The target is an (S)-ureidoglycine aminohydrolase cupin domain-containing protein from Aureimonas, and its sequence is: MTMPIFNISDDIDLTPAMPAQGREGGSYRRQIWQDSTENGTIIAVWKAESGIYNYPGRDLEETFVVVEGEAIYSQADETPVTIGPGTIVSIAKGVPSRLEILSPFRKLATVIPKP
The binder is an antibody Fv, a heavy-chain and a light-chain variable domain, and its starting sequence is: VH: EVQLQESGPSLVKPSQTLSLTCSVTGDSITSDFWSWIRKFPGNKLEYMGYITRKGSTYYHPSLKSRISITRDTSKNQHYLQLSSVTTEDTATYYCANKHLQYWGEGTLVTVSA VL: DIVLTQSPATLSVTPGDSVSLSCRASQSVYRYLHWYQQKSHESPRLLIKYADQLVSGIPSRFSGSGSGTDFTLSINSVETEDFGMYFCQQDWDLPSTFGGGTKLEIK

In silico complex, binder last:
């Protein structure tokens, strides 16, 4: 079994760009590795420009750590908090979330699609 | 601490461009997003738009064809330009940060022939 | 655009009274609802952020509650310096919008 080795600081191409709400620019998610077993665990890096990124409840679980940048973050109807480098977030299946990205932002995510 | 001060003409003629300056002290304008808000007669507030830390902009859709928000990081100032004004643009104009924690004093701009 | 409807338009009270001001959103803004005070000849002042978080330096007689579409600003024992306009604002979705305001006046 071989897992690609990536540096979190590697440049990530945002092609195609996904615009932030109300402006140009966007985000990119680069899948680093996916387990071929039934769970299909994904390791990915997400990079984003400033903007608002709203996510509905998804049929997946995600844990991420912020490695660069700041954001205002909330899940469902929880009180928003500011997150930054070193913050670890766990998102349960079906839970909507919102990221308001305040500066150039990167997170490392572990995603379990289809629990 | 962080202070904002609007400046510019208080009277503008219809069809001209309204130009305002916001001077920021106590923080660098590259450390936050900066916005313009206006308050019409009758206490109606409108969030006009903002400029991000990297200089990208967001504009209220109804203003998108007439508005420009810019900045000069060396002067620690950001600017509002609103073209083709009418009497309906008469309002008190405020500069603020994006999340409206810091507000300027506001400046009344009257559009009149 | 998300429309915020504030009620009442005017609220006349005697200092010492406790009051509640209402803000209703045309669709859910979750907790992204903020309250401002604006006194005559002054700039707006942020009182409450994210529905119920009291801003540092704001007197504890102010409080906020609600989420989703229905929000309330409460003032326990109104003081003379509290008279003025109160606005709610949502920044859940763009464009950010304000309510029409509630005037809190003496009497």
């Amino acid at each position: 079994m071989t897992m690609p080795i990536f540096n979190i600081s590697d440049d990530i191409d945002l092609t195609p760009a996904m615009p932030a709400q109300g402006r140009e620019g966007g985000s990119y998610r680069r899948q680093i590795w996916q387990d071929s077993t039934e769970n299909g665990t994904i390791i990915a890096v997400w990079k984003a420009e400033s903007g608002i990124y709203n996510y509905p409840g998804r049929d997946l679980e995600e844990t991420f750590v912020v490695v660069e940048g700041e954001a205002i973050y909330s899940q469902a109807d929880e009180t928003p908090v500011t997150i930054g480098p070193g913050t670890i977030v766990s998102i349960a299946k079906g839970v909507p979330s919102r990221l308001e990205i305040l500066s150039p932002f990167r997170k490392l995510a572990t995603v379990i699609p289809k629990p | 601490e962080v202070q904002l001060q609007e400046s510019g003409p208080s009277l503008v003629k219809p069809s001209q461009t309204l130009s305002l300056t916001c001077s920021v002290t106590g923080d660098s304008i590259t450390s936050d997003f900066w916005s313009w808000i206006r308050k019409f007669p009758g206490n109606k507030l409108e969030y006009m738009g903002y400029i991000t830390r990297k200089g990208s902009t967001y504009y209220h859709p109804s203003l998108k064809s007439r508005i420009s928000i810019t900045r000069d990081t060396s002067k620690n100032q950001h600017y509002l330009q609103l073209s083709s004004v009418t009497t309906e643009d008469t309002a008190t104009y405020y500069c603020a940060n994006k999340h409206l924690q810091y507000w300027g004093e506001g400046t009344l701009v009257t559009v009149s022939a | 655009d998300i429309v915020l409807t504030q009620s009442p338009a005017t609220l006349s009270v005697t200092p010492g009274d406790s009051v509640s001001l209402s803000c209703r959103a045309s669709q859910s803004v979750y907790r992204y609802l903020h309250w401002y005070q604006q006194k005559s000849h002054e700039s707006p002042r942020l009182l409450i952020k994210y529905a119920d978080q009291l801003v540092s330096g704001i007197p504890s007689r102010f409080s906020g509650s609600g989420s989703g579409t229905d929000f309330t600003l409460s003032i326990n024992s109104v003081e003379t310096e509290d008279f003025g306009m109160y606005f709610c604002q949502q920044d859940w979705d763009l464009p950010s919008t304000f309510g029409g305001g509630t005037k809190l006046e003496i009497k």

Residues are numbered sequentially along each chain, not by an antibody scheme. Nothing here is measured: the structures are computed, and the binding effects are predictions drawn from judging those modelled interfaces.

The site on the target mixes strands and loops. Strand residues I52, N54, I72, S74, P96, R98 and E100 offer greasy patches beside charged and polar ones. Around them lie loops carrying Q21, G22, R23, S50, the stretch from A76 to P80, and L102 to P104. In the starting model, the heavy chain covers the S50, L102 and E100 side, with heavy-chain K98 in a salt bridge to target E100. The light chain covers R98, S74 and the 76–80 loop, largely through aromatic residues. Each mutant below is built on the running best, and its mutations are carried forward only if it is predicted to bind better.

The first mutant is light-chain Y32->Q, in CDR-L1. The Y32->Q form of the binder is predicted to grip the target less tightly. Y32 hydrogen-bonds to target S74 and R98 and lies against S74, P80 and R98; Q32 keeps only the contact with R98. Nearby, the backbone hydrogen bond of light-chain W92 moves from R98 to N54. A likely reason is that glutamine is polar but has no aromatic ring to cover P80. The starting design remains the running best.

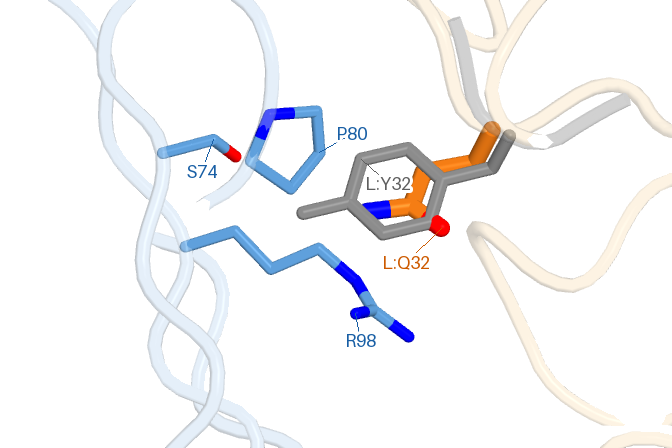
Light-chain Y32->Q, with the old side chain in gray, the new one in orange and target residues S74, P80 and R98 in blue. Each close-up shows one of several predicted models, with close polar atoms joined by dashes; the text goes by what most predictions agree on, which may be fewer bonds.

Next come two heavy-chain mutations together, S56->T in CDR-H2 and K98->R in CDR-H3. Probably, S56->T/K98->R leaves the binder binding the target more tightly, by the model's prediction. S56 only grazes target R23, and T56 shows no steady contact in this model. At position 98, lysine and arginine both make the salt bridge to target E100. Arginine may suit that acidic partner a little better, but the contacts don't prove it, and the two mutations aren't separated here. Both are carried forward.

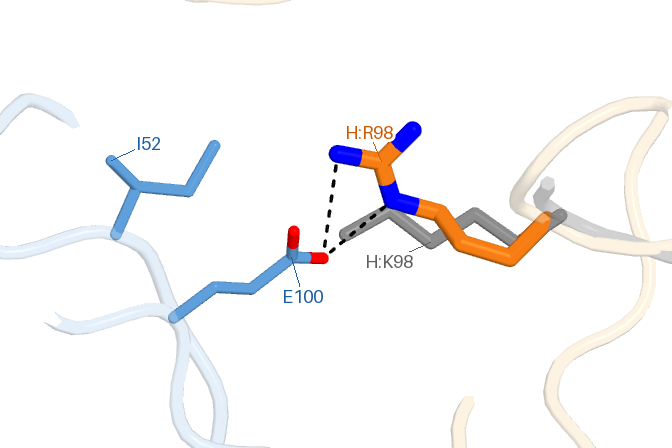
Heavy-chain K98->R, drawn with target residues I52 and E100.

The next mutant is light-chain L94->K, in CDR-L3. For the L94->K variant, predicted affinity for the target relative to the running best falls. L94 rests against target I52, a greasy strand residue. K94 gives that up for a salt bridge with target E24, while light-chain W92 loses its contact with N54. The new charge pair apparently doesn't repay the lost nonpolar contact. L94 stays.

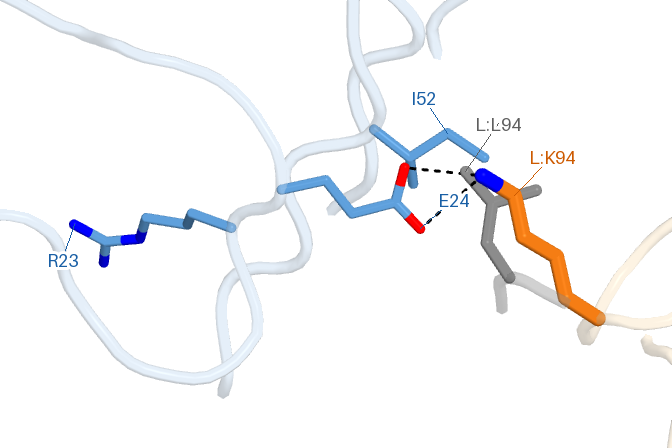
Light-chain L94->K, drawn with target residues R23, E24 and I52.

Heavy-chain H99->R, in CDR-H3, follows. Under H99->R, the interface with the target is predicted to become much weaker. H99 lies against target I72 and hydrogen-bonds to E100. For R99 the model offers no reliable placement, so its contacts can't be read. An arginine might be expected to like E100, but it is longer than histidine and carries a full charge, which may sit poorly beside I72. The running best keeps H99.

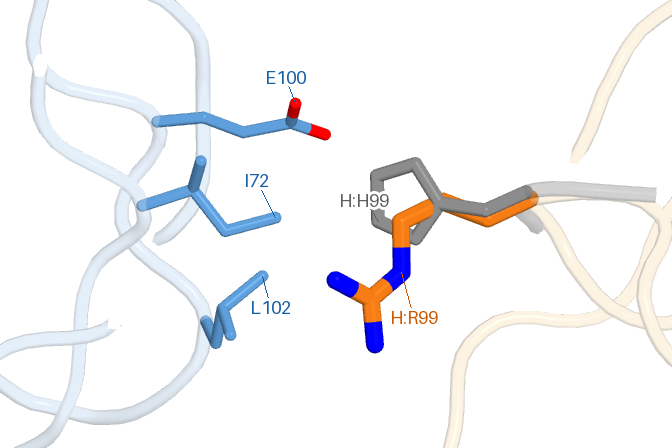
Heavy-chain H99->R, drawn with target residues I72, E100 and L102.

Light-chain Y30->R, in CDR-L1, is next. Engineered into the running best, the Y30->R mutation is predicted to preserve binding to the target, at about the same strength. Y30 lies against target A76. R30 replaces that with a side-chain hydrogen bond to the backbone of A76, and heavy-chain Y58 picks up a contact with R23. A polar contact seems able to stand in for the aromatic one here. With no predicted gain, Y30 is kept.

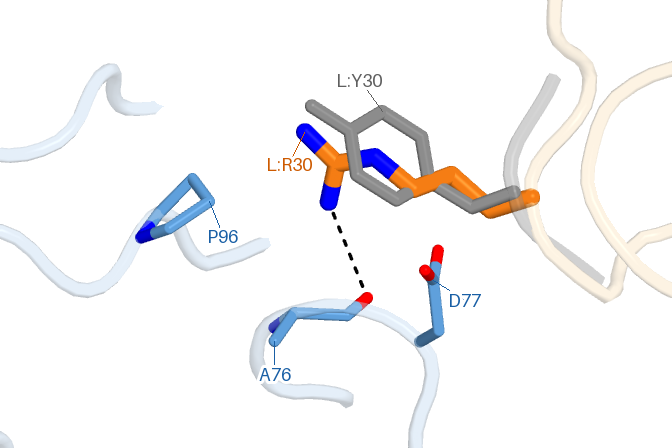
Light-chain Y30->R, drawn with target residues A76, D77 and P96.

Two tryptophans then enter CDR-L1 together, light-chain Y30->W and Y32->W. The Y30->W/Y32->W form of the binder is predicted to grip the target less tightly. Yet the contacts look richer: W30 touches A76, D77 and P96, and W32 adds I72 while keeping S74, P80, R98 and the hydrogen bond to S74. The contacts therefore don't explain the loss. Two larger rings side by side may crowd this edge, but which one matters is unknown. Both tyrosines remain.

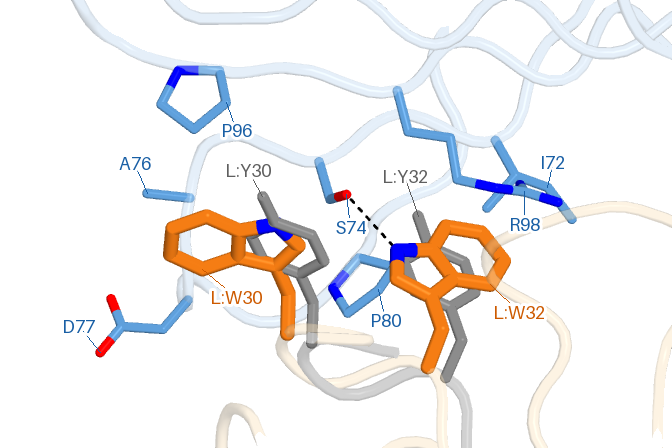
Light-chain Y30->W and Y32->W, drawn with target residues I72, S74, A76, D77, P80, P96 and R98.

The next mutant pairs heavy-chain R98->L, in CDR-H3, with light-chain Y50->P, in CDR-L2. Probably, R98->L/Y50->P leaves the binder binding the target far less tightly, by the model's prediction. R98 on the heavy chain holds the salt bridge to target E100, and light-chain Y50 lies against target P80. Neither replacement gets a trustworthy placement. Leucine can't pair with an acid, and proline has no aromatic ring to lay on P80, so either change could contribute. The running best is unchanged.

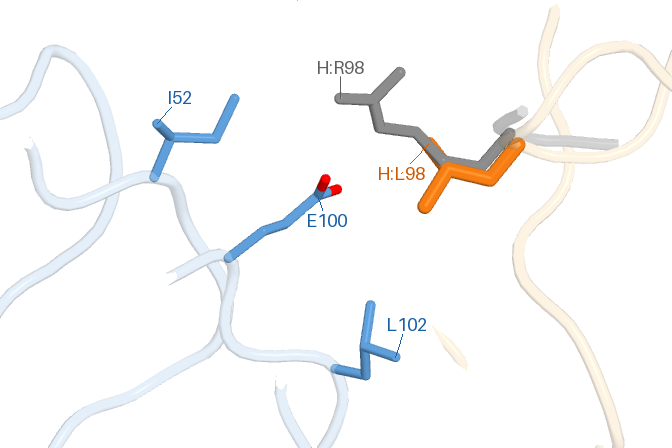
Heavy-chain R98->L, laid onto the earlier design's pose and drawn with target residues I52, E100 and L102.

Heavy-chain R98->K comes next, this time with light-chain Y50->R. For the R98->K/Y50->R variant, predicted affinity for the target relative to the running best falls sharply. Again the model can't place either new side chain with confidence. K98 is the starting residue and paired with target E100 there, so it is no obvious culprit. Y50->R swaps an aromatic contact with P80 for a charge, a plausible cause, though the pair leaves this unproven. Both original residues stay.

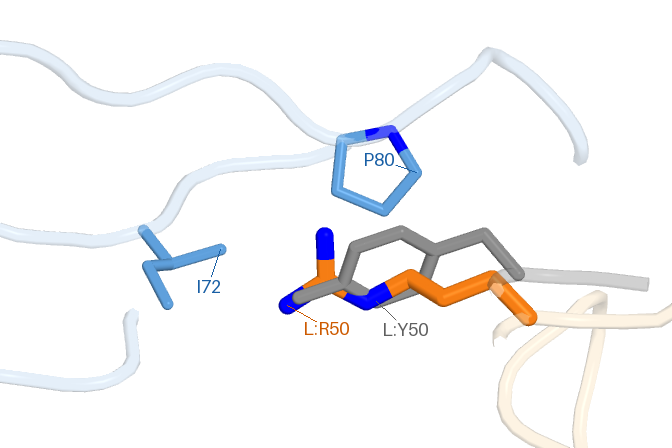
Light-chain Y50->R, drawn with target residues I72 and P80.

Light-chain W92->Y, in CDR-L3, is tried alone. Under W92->Y, the interface with the target is predicted to become stronger. Both residues lie against target N54 and R98, and both make a backbone hydrogen bond to R98. The listed contacts are the same, so they don't account for the gain. Tyrosine is smaller and more polar, which may suit these two polar neighbors. Y92 joins the running best.

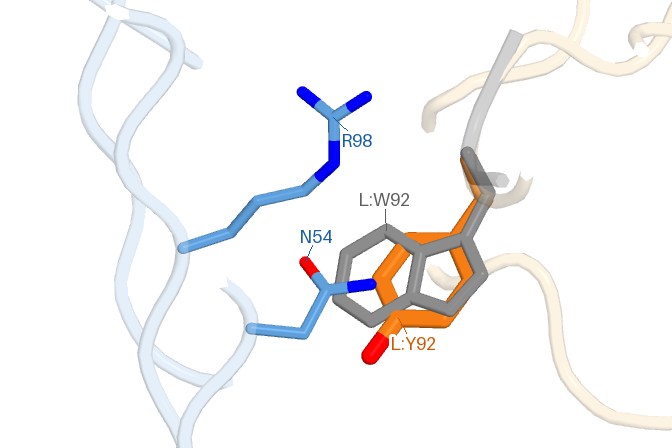
Light-chain W92->Y, drawn with target residues N54 and R98.

Heavy-chain T52->D, in CDR-H2, follows. Engineered into the running best, the T52->D mutation is predicted to tighten binding to the target. T52 merely lies against target S50. D52 keeps that contact, hydrogen-bonds to S50 and forms a salt bridge with target R23. The likely reason is simple: a negative side chain now faces a positive one. D52 is carried forward.

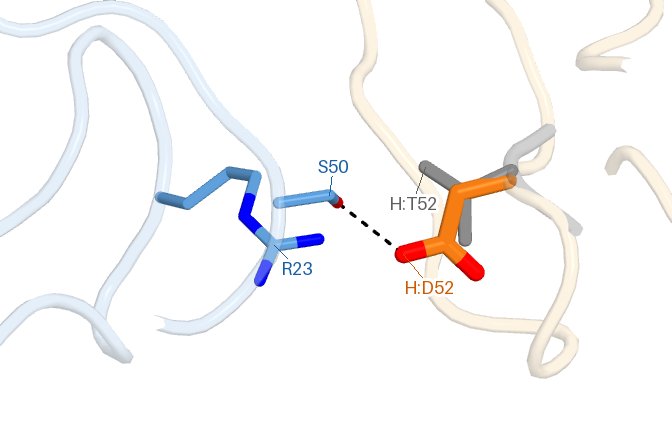
Heavy-chain T52->D, drawn with target residues R23 and S50.

Two light-chain CDR-L1 mutations come together, Y30->L and R31->H. The Y30->L/R31->H form of the binder is predicted to grip the target less tightly. Y30 lies against A76 and P96, whereas L30 touches only D77. H31 keeps R31's contacts with D77 and E78 and adds a side-chain hydrogen bond to the backbone of D77. Light-chain Y92 also loses its contact with N54. Leucine offers neither tyrosine's ring nor the hydrogen bond that arginine made at position 30, which may explain the drop, although the mutations aren't separated. The running best stands.

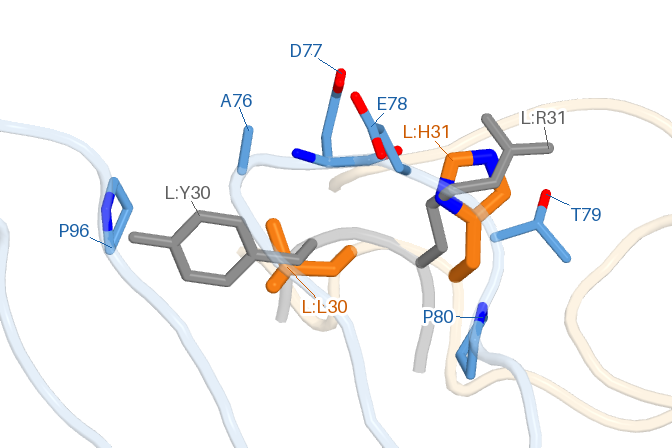
Light-chain Y30->L and R31->H, drawn with target residues A76, D77, E78, T79, P80 and P96.

The next mutant joins heavy-chain R53->S, in CDR-H2, to light-chain D91->S, in CDR-L3. Probably, R53->S/D91->S leaves the binder binding the target far less tightly, by the model's prediction. R53 makes only marginal contact with E70, L102 and S103, and S53 only with L102. S91 keeps the backbone hydrogen bond to target R98 and removes a negative charge from near E100, which might have been expected to help. Elsewhere, heavy-chain H99 loses its hydrogen bond to E100 and Y58 its contact with G22. Those losses fit the direction, but the contacts at the two mutated positions don't explain its size. Neither mutation is kept.

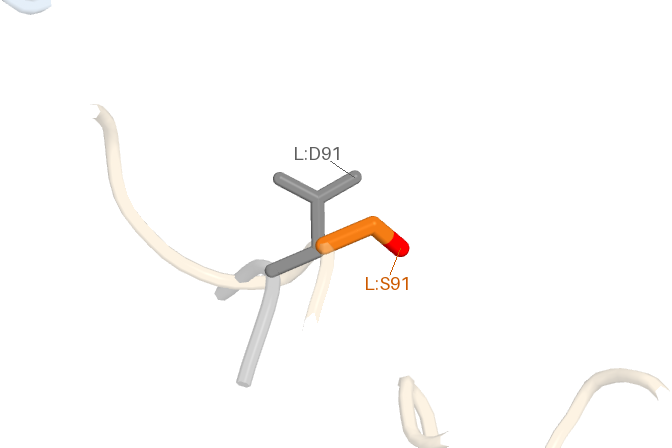
Light-chain D91->S, with no target residue close enough to be drawn.

Heavy-chain D52->S and light-chain Y92->W are next. For the D52->S/Y92->W variant, predicted affinity for the target relative to the running best falls sharply. D52 has its salt bridge with R23 and its hydrogen bond to S50; S52 has no steady contact. W92 still lies against N54 and R98 but loses the backbone hydrogen bond to N54. Serine has no charge to offer R23, a likely part of the loss, with the tryptophan's share unknown. D52 and Y92 remain.

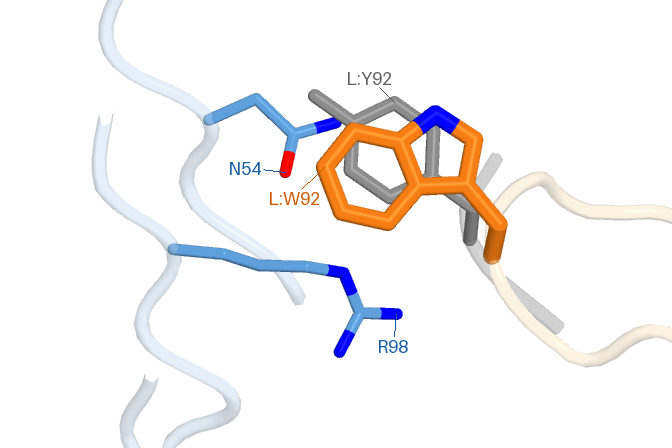
Light-chain Y92->W, drawn with target residues N54 and R98.

Heavy-chain T56->A, in CDR-H2, is tried alone. Under T56->A, the interface with the target is predicted to become neither stronger nor weaker, to a close approximation. In the current model T56 lies against target R23, and A56 only just reaches it. Heavy-chain R53 gains a salt bridge with target E70, which may offset the smaller side chain. T56 stays, as nothing is gained by replacing it.

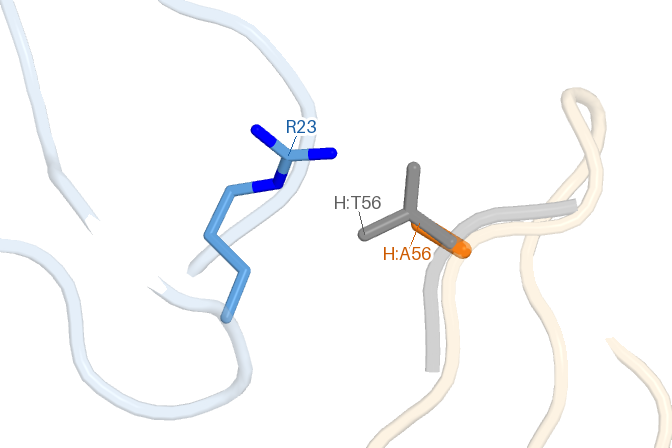
Heavy-chain T56->A, drawn with target residue R23.

Last come heavy-chain Y58->W, in CDR-H2, and light-chain Y92->H, in CDR-L3. Engineered into the running best, the Y58->W/Y92->H pair is predicted to preserve binding to the target, at about the same strength. W58 lies against target G22 just as Y58 does. H92 keeps its contact and backbone hydrogen bond with R98 but loses both links to N54. All four side chains are aromatic, which may be why the swap is tolerated, though one change could mask the other. The running best is unchanged.

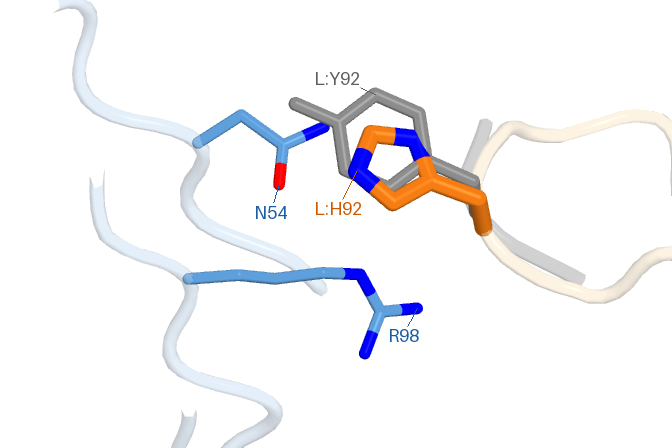
Light-chain Y92->H, drawn with target residues N54 and R98.

The overall best is therefore the design carrying heavy-chain T52->D, S56->T and K98->R with light-chain W92->Y, and it is predicted to bind far better than the start. Its sequence is: VH: EVQLQESGPSLVKPSQTLSLTCSVTGDSITSDFWSWIRKFPGNKLEYMGYIDRKGTTYYHPSLKSRISITRDTSKNQHYLQLSSVTTEDTATYYCANRHLQYWGEGTLVTVSA VL: DIVLTQSPATLSVTPGDSVSLSCRASQSVYRYLHWYQQKSHESPRLLIKYADQLVSGIPSRFSGSGSGTDFTLSINSVETEDFGMYFCQQDYDLPSTFGGGTKLEIK

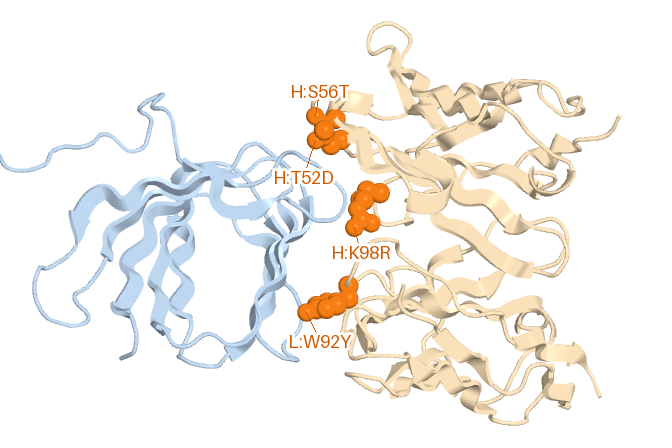
The whole final complex, with the target in pale blue, the binder in pale orange and the side chains that differ from the start as orange spheres.

What does this target want from a binder? On the heavy chain, the predictions favor charges that answer the target's own. An acid at position 52 suits R23 and S50, and it is the clearest single gain. A basic residue at 98 suits E100; arginine is in the best design, but its advantage over lysine was never isolated. Histidine at 99 is worth keeping, since arginine there is predicted to be very costly. Position 56 looks forgiving: alanine does about as well as threonine.

On the light chain, the predictions favor tyrosine at 32, where the ring covers P80 and the hydroxyl group suits polar S74. Glutamine is worse, and tryptophan was worse when paired with another at 30. Position 30 accepts tyrosine or arginine, while leucine fared badly only alongside R31->H. Tyrosine at 50, against P80, looks valuable, but both of its replacements came with changes at heavy-chain 98. Position 92 favors tyrosine over tryptophan, and histidine may serve. Position 94 wants a greasy side chain for I52, not a lysine.

The things to avoid, then, are a charge placed where the target is greasy, a neutral residue where D52 meets R23, and the assumption that more contact means better binding. The paired tryptophans touched more of the target and were still predicted to be worse. Heavy-chain R53 and light-chain D91 are best left together until each is tested alone.